User: The target is UPF0102 protein BXY53_2477 from Dichotomicrobium thermohalophilum: MGQLMLEVEESTNAVNPGNNQSSALRTRKRRKAPSSYLKGIDAEAIAAQILQRKGFRLLDRRYRTAAGELDLVVADGQSLAFVEVKRRTSHATAGEAITVRQQIRMTGAAEIWLQEHPEYADRDITFDAVLICPRSAPQHIPDAFRPAA

The starting nanobody, numbered sequentially like the target: QVQLVESGGGLVQAGGSLRLSCAASGNIRSIIVSGWYRQTPGSQRELVATIIILAGSDAGNTNYVDSVKGRFTISGDNAKNTVYLQMSSLKPEDTAVYYCNLMAILEGRTRYKLYWGQGTQVTVSS

This is the structural model for those sequences.
Amino acid sequence: MGQLMLEVEESTNAVNPGNNQSSALRTRKRRKAPSSYLKGIDAEAIAAQILQRKGFRLLDRRYRTAAGELDLVVADGQSLAFVEVKRRTSHATAGEAITVRQQIRMTGAAEIWLQEHPEYADRDITFDAVLICPRSAPQHIPDAFRPAA
Amino acid sequence: QVQLVESGGGLVQAGGSLRLSCAASGNIRSIIVSGWYRQTPGSQRELVATIIILAGSDAGNTNYVDSVKGRFTISGDNAKNTVYLQMSSLKPEDTAVYYCNLMAILEGRTRYKLYWGQGTQVTVSS
């Protein structure tokens, strides 16, 4: 756990349409992370930084309610994303799903968050994941889940 | 465009029951979560109950504020795009305007939006 912390350089990635960033990520350098609690904080900070580089504004962190919790809440001019930050020990894949339990808790917390922040009522809403992996670049997965047709 | 129509409010004696309905009109493809909130004058809107509606589950997953646990039941009817709040063992402190919301995807869209109803008055006399 202490070795999962990723240090992202300031260098700007060539930013294309958001699709490019959901499919490929890389890390340049890794520093040893502290305790598991602090590692969770570090992963969320890394995820927030990546999303901010994509043009999202960070609105909230570690939001907790009786119905569930959200790791990050971010928005741009059109969208509002509720984000789960996941640690991985290996190469990240699109197959790392948010569990059904996590989906329930994210969805419940998101509904409450929106009630408290009516200025975002008109945004398009997504539920995203960010995968933090010590051996590869962090990976943003937009629309990590949505209801079945 | 989507409109939520709340119904079922009114005046009831303490110990009585009411069933609130929140019916969505418009081209809704699916609902993922719904909540009931209540508000008294001069107070902030309070969460009452939530239901998360996931594909392949009729029951959904529910949460309630402690003051209504065991007395209120939230449920959904996907065929009618309607969410219900069954209120039993009502107390004078349950008197409030009750608001529903729905987070849903419209037909032809891929993203969720949150929609609110206009509220329905519930009054519980002692």

Model: Every structure and binding effect here is a model's prediction, with no experiment behind it.

User: The first variant combines Ile32Asp, Leu54Met and Tyr112Leu. The binder's Ile32 rests on target Thr107, Leu54 on Ile104, and Tyr112 on Ile125, Phe127, Arg146 and Pro147. What happens?

Model: Predicted binding is greatly reduced. Asp32 trades Thr107 for target Ala148, Met54 only grazes the surface, and binder Asn101 loses its hydrogen bond to target Glu111. Leu112 keeps a backbone hydrogen bond to Ile125 but leaves Arg146. Replacing a packed hydrocarbon with a charge may be costly, though no swap is isolated.

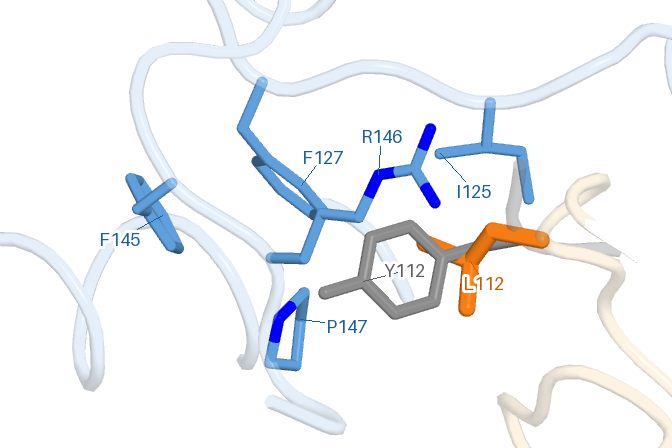
Tyr112Leu near target Ile125, Phe127 and Pro147, with the old side chain gray, the new one orange and target residues blue. In every panel, a dashed line is a polar contact in that particular model; some don't hold up in repeat predictions, and the text doesn't count them.

User: What about Arg29Leu in CDR1, where the arginine just brushes target Ala149?

Model: It is predicted to be neutral. Leu29 settles against Ala149, but this contact at the target's very end seems to add little.

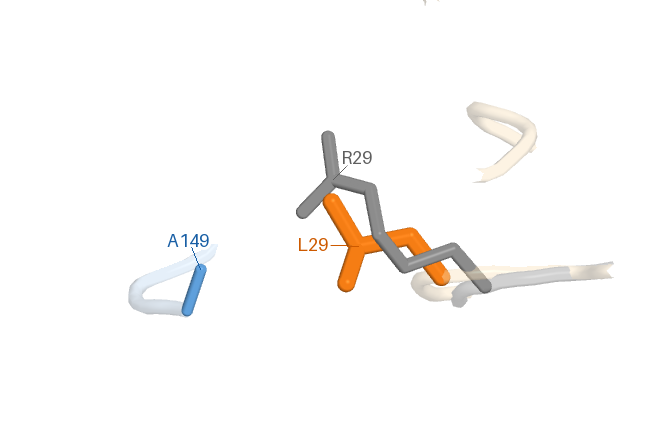
Arg29Leu beside target Ala149.

User: And Ile52Trp with Ala55Ile, in CDR2? Ile52 lies against target Ile104, Thr107 and Gly108, and Ala55 against Ala148.

Model: This variant is expected to be a weaker binder. Trp52 retains only Ile104, Ile55 skims target Val100, and binder Ile32 and Val33 both leave Thr107. Tryptophan may be too large to sit on this helix without disturbing its neighbors, but Ile55 could also contribute.

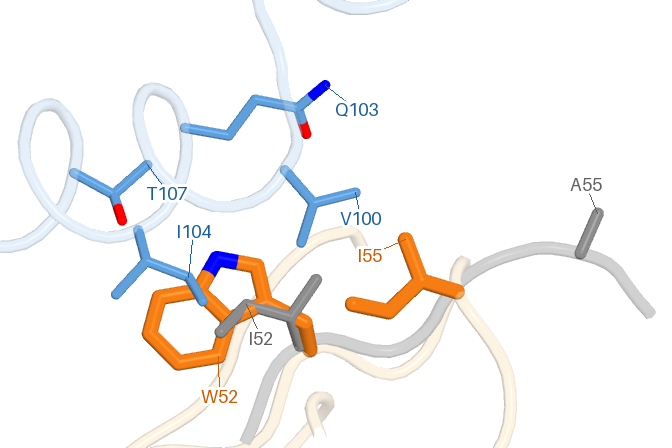
Ile52Trp and Ala55Ile near target Val100, Ile104 and Thr107, with the old binder laid onto the new pose.

User: Next are Thr50Val and Lys113Arg. Thr50 hardly reaches target Ala67 and Glu111, while Lys113 forms a salt bridge with target Asp124 and a hydrogen bond to Asp122's backbone.

Model: That brings a predicted gain, and both swaps enter the parent sequence. Val50 packs against Glu111, Arg113 keeps both polar links while also lying against Asp124, and binder Arg45 gains a backbone hydrogen bond to target Gln115. A closer fit at either position could explain it.

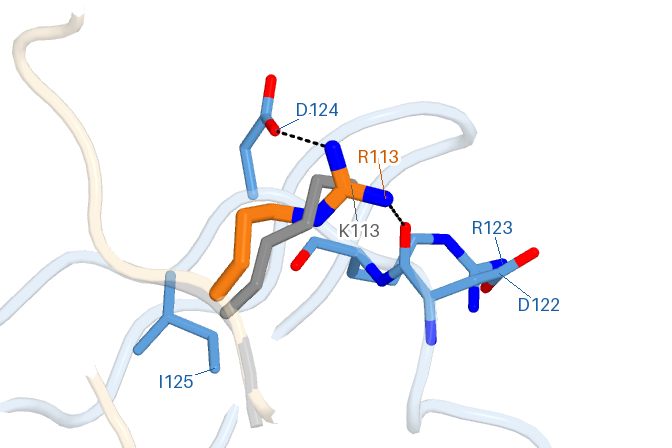
Lys113Arg beside target Asp122 and Asp124.

User: How do Leu54Asp and Asn101Ile fare? Leu54 touches target Ile104, and Asn101 hydrogen-bonds to target Glu111.

Model: The predicted loss is large, and the binder can no longer be placed reliably. Aspartate is a poor chemical match for Ile104, and an isoleucine side chain cannot hydrogen-bond to Glu111, so either could be responsible.

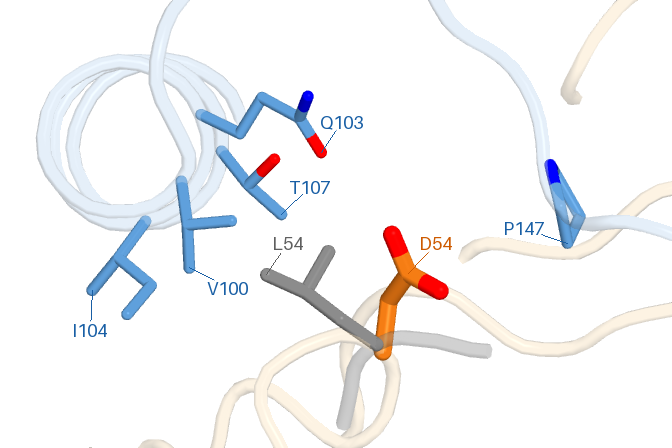
Leu54Asp near target Ile104 and Thr107, with the variant laid onto the earlier design's pose.

User: What about Met103Ile alone? This CDR3 methionine contacts target Ile125 and Phe127.

Model: Predicted binding is improved, and Ile103 joins the parent sequence. It packs against the target's Leu114 instead, while the binder's own Leu114 gains target Ala121. The shorter, branched side chain may let the loop nestle better between the target's helix and strand.

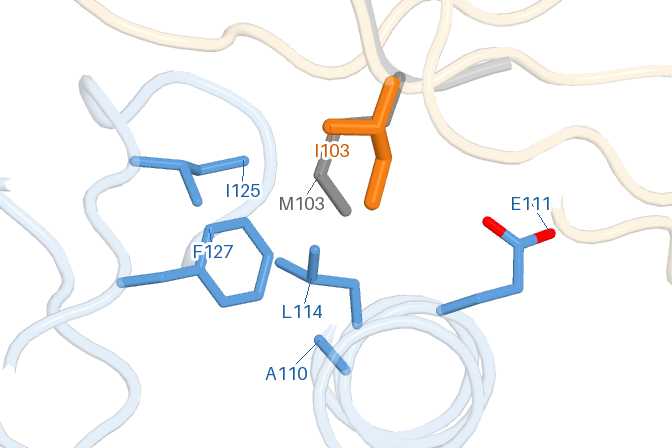
Met103Ile among target Leu114, Ile125 and Phe127.

User: Now take Ile32Gln, Ile52Val and Leu54Arg. Ile32 sits on target Thr107 and Phe127, Ile52 on Ile104, Thr107 and Gly108, and Leu54 on Gln103 and Ile104.

Model: The variant is expected to be a much weaker binder. The pose shifts, Gln32 loses Phe127, Val52 loses Gly108, and Arg54 moves to target Val100. Together the swaps probably remove too much nonpolar cover from the helix.

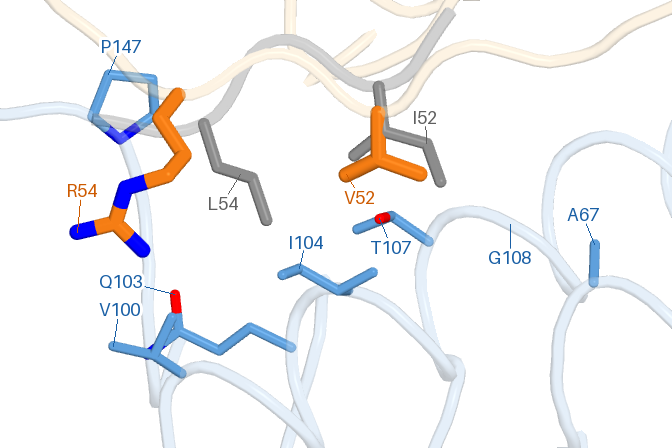
Ile52Val and Leu54Arg near target Val100, Ile104, Thr107 and Gly108.

User: And Leu54Asp, Ala55Gly and Arg113Lys together? Leu54 meets target Gln103 and Ile104, Ala55 grazes Pro147, and Arg113 pairs with Asp124.

Model: They are predicted to be strongly deleterious, leaving no trustworthy pose. The starting design docks with Lys113, whereas both variants carrying Asp54 lack a clear placement. That casts suspicion on the aspartate without isolating it.

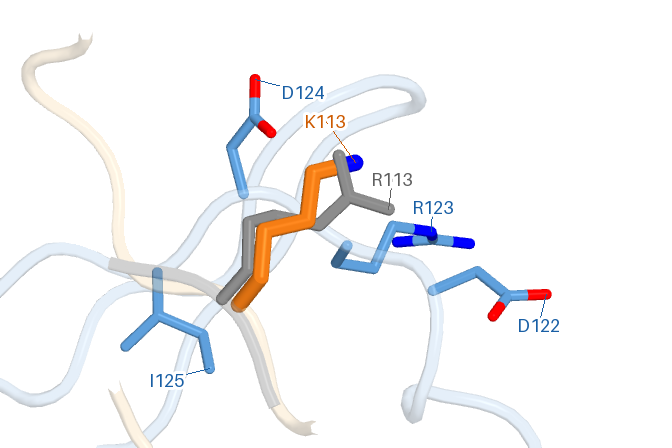
Arg113Lys near target Asp122 and Asp124, with the variant laid onto the earlier design's pose.

User: What of Ser30Phe, Ile32Leu and Tyr112Phe? Ser30 skims target Pro147, Ile32 covers Thr107 and Phe127, and Tyr112 contacts Ile125, Phe127 and Pro147.

Model: Predicted binding is essentially unchanged, so the parent sequence stays. Phe30 leans on Pro147, and Leu32 keeps both partners. Phe112 retains Phe127 and the backbone bond to Ile125, exchanging Pro147 for target Arg146. The tyrosine hydroxyl appears dispensable, and leucine seems able to stand in at 32.

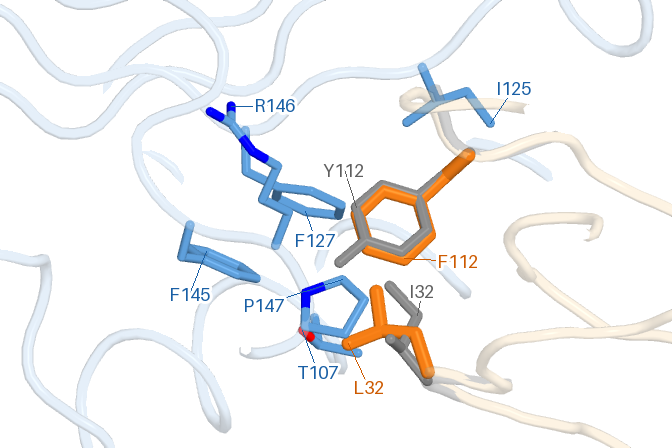
Tyr112Phe and Ile32Leu near target Thr107, Ile125 and Phe127.

User: Suppose Ile52Met comes with Tyr112Met. Ile52 rests on the target helix at Ile104, Thr107 and Gly108, and Tyr112 on Ile125, Phe127 and Pro147.

Model: A large loss is predicted, with the binder's position left uncertain. Methionine is nonpolar but flexible, so one or both sites may need a more defined shape.

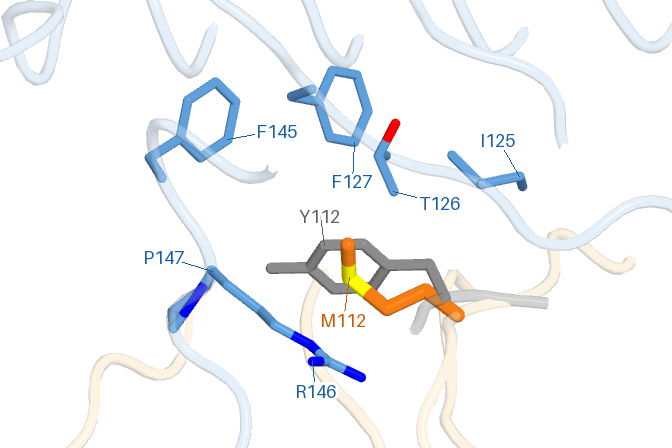
Tyr112Met near target Ile125, Phe127 and Pro147.

User: What does Ile32Gly do by itself, given that Ile32 touches target Thr107 and Phe127?

Model: It sharply reduces predicted binding. Gly32 makes no lasting contact with the target. This lone swap shows that the position matters, probably because its side chain spans the target's helix and strand, though glycine may also loosen CDR1.

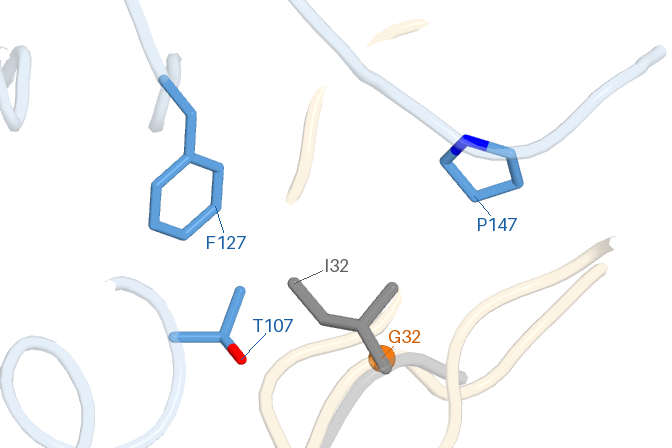
Ile32Gly near target Thr107 and Phe127.

User: And Ile32Ser with Thr110Val? Ile32 has those same partners, and Thr110 only brushes target Asp143 and Arg146.

Model: The pair is predicted to be deleterious. Ser32 loses Phe127 and scarcely reaches Thr107, while Val110 stays at the fringe near Arg146. Given the glycine result, lost packing at 32 is the likelier cause.

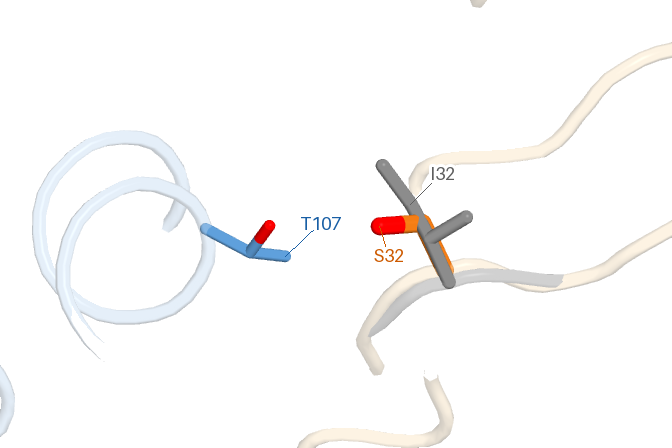
Ile32Ser beside target Thr107, with the old binder laid onto the new pose.

User: How about Gly35Met and Thr110Arg? Gly35 hydrogen-bonds through its backbone to target Glu111, and Thr110 lies loosely by Asp143 and Arg146.

Model: Predicted binding is heavily reduced, and no dependable pose emerges. A long side chain at 35 might crowd the approach to Glu111, although this variant cannot separate the two swaps.

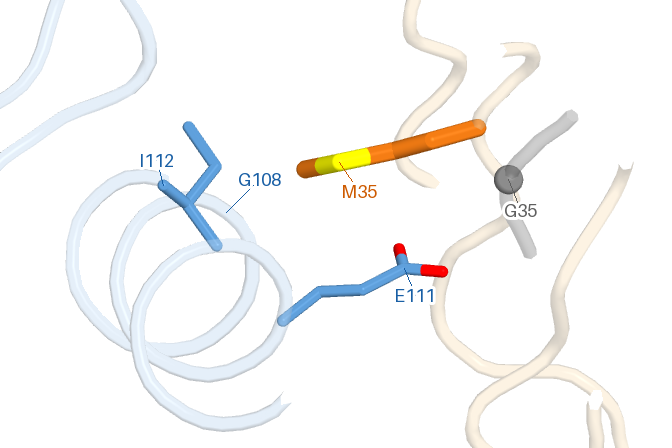
Gly35Met near target Gly108, Glu111 and Ile112.

User: Consider Ile52Phe, Ile105Lys and Thr110Arg. Ile52 contacts target Ile104, Thr107 and Gly108, Ile105 grazes Arg146, and Thr110 grazes Asp143 and Arg146.

Model: This is expected to be a stronger binder, and all three pass into the parent sequence. Phe52 spreads over target Gln103, Ile104 and Thr107, as binder Leu54 withdraws. Lys105 forms a salt bridge with Asp143, which Arg110 hardly touches. Binder Ile32 also gains target Phe145, and Arg111 hydrogen-bonds to target Ser79.

The ring may suit this helix better than bulkier tryptophan, and the new charge pair may help, but the credit cannot be divided. Arg110 is tolerated here, which points to Met35 as the previous variant's problem.

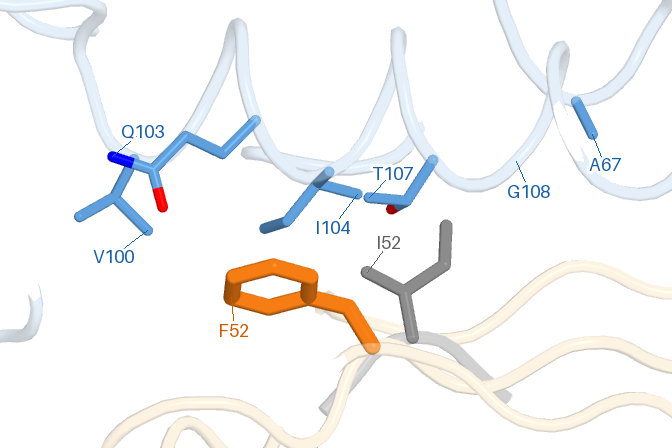
Ile52Phe against target Gln103, Ile104 and Thr107.

User: What about Ser34Thr, Ala55Ser and Arg110Ser? Ser34 lightly touches target Glu111, Ala55 has no steady partner, and Arg110 brushes Asp143.

Model: The result is a large predicted loss. The pose moves, Thr34 and Ser110 have no stable contacts, and Ser55 skims target Val100 and Pro147. Binder Val33 loses its packing on Glu111, and Tyr37 loses Glu111's backbone and target Gln115. The slight original contacts don't explain so large an effect.

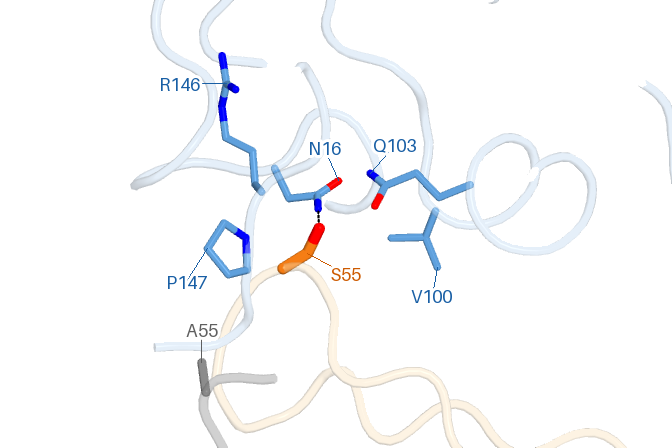
Ala55Ser near target Val100 and Pro147, with the old binder laid onto the new pose.

User: And Leu54Met alone, with Leu54 now only grazing target Gln103 and Phe145?

Model: Predicted binding is about the same, and the swap is not kept. Met54 just reaches target Ala148, and binder Arg109 loses a salt bridge with target Asp124. Position 54 seems peripheral in this parent sequence, so a similar nonpolar residue changes little.

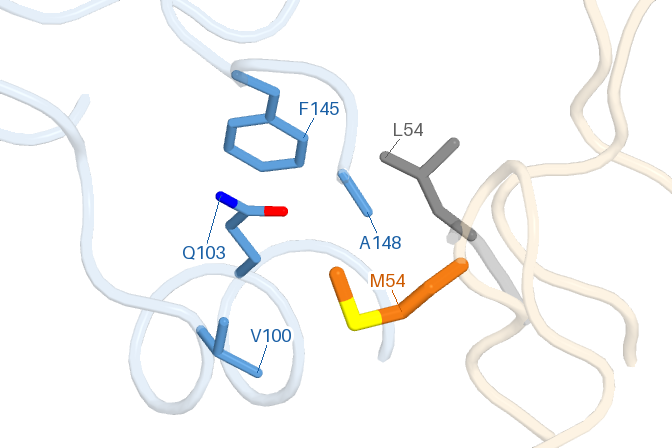
Leu54Met near target Gln103, Phe145 and Ala148.

User: Which design is best overall?

Model: The one with Thr50Val, Ile52Phe, Met103Ile, Ile105Lys, Thr110Arg and Lys113Arg. Its predicted binding is greatly improved over the start, and its interface is modelled with confidence: QVQLVESGGGLVQAGGSLRLSCAASGNIRSIIVSGWYRQTPGSQRELVAVIFILAGSDAGNTNYVDSVKGRFTISGDNAKNTVYLQMSSLKPEDTAVYYCNLIAKLEGRRRYRLYWGQGTQVTVSS

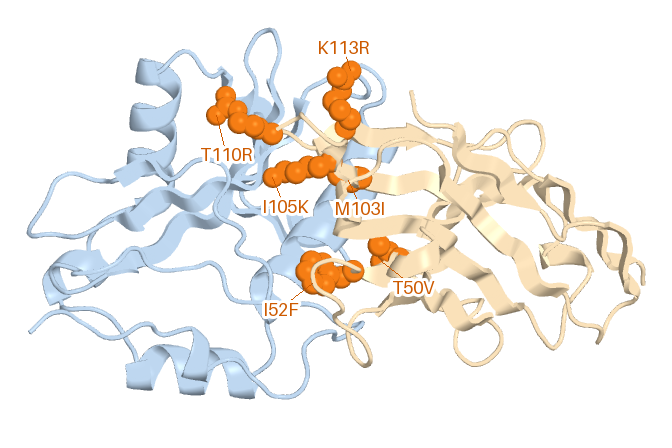
The final complex, with the target pale blue, the binder pale orange and side chains that differ from the start as orange spheres.

User: What does this target want from a binder?

Model: The predictions favor well-fitted nonpolar side chains along the target's helix. That means isoleucine or leucine at binder position 32, spanning target Thr107 and Phe127, and isoleucine at 103, the one gain traced to a single swap. The best design also has Phe52 over target Ile104 and Val50 against Glu111, whose hydrogen bonds come from binder Tyr37 and Asn101.

Along the target's strand, they favor an aromatic residue at binder position 112, with its backbone bonded to target Ile125. Positive charges meet the nearby acids: binder Arg109 and Arg113 pair with target Asp124, and Lys105 with Asp143.

They disfavor glycine at binder position 32. On the evidence of combined swaps, they also argue against polar residues there, charge at 54, bulk at 35, tryptophan at 52, and aliphatic replacements for the ring at 112.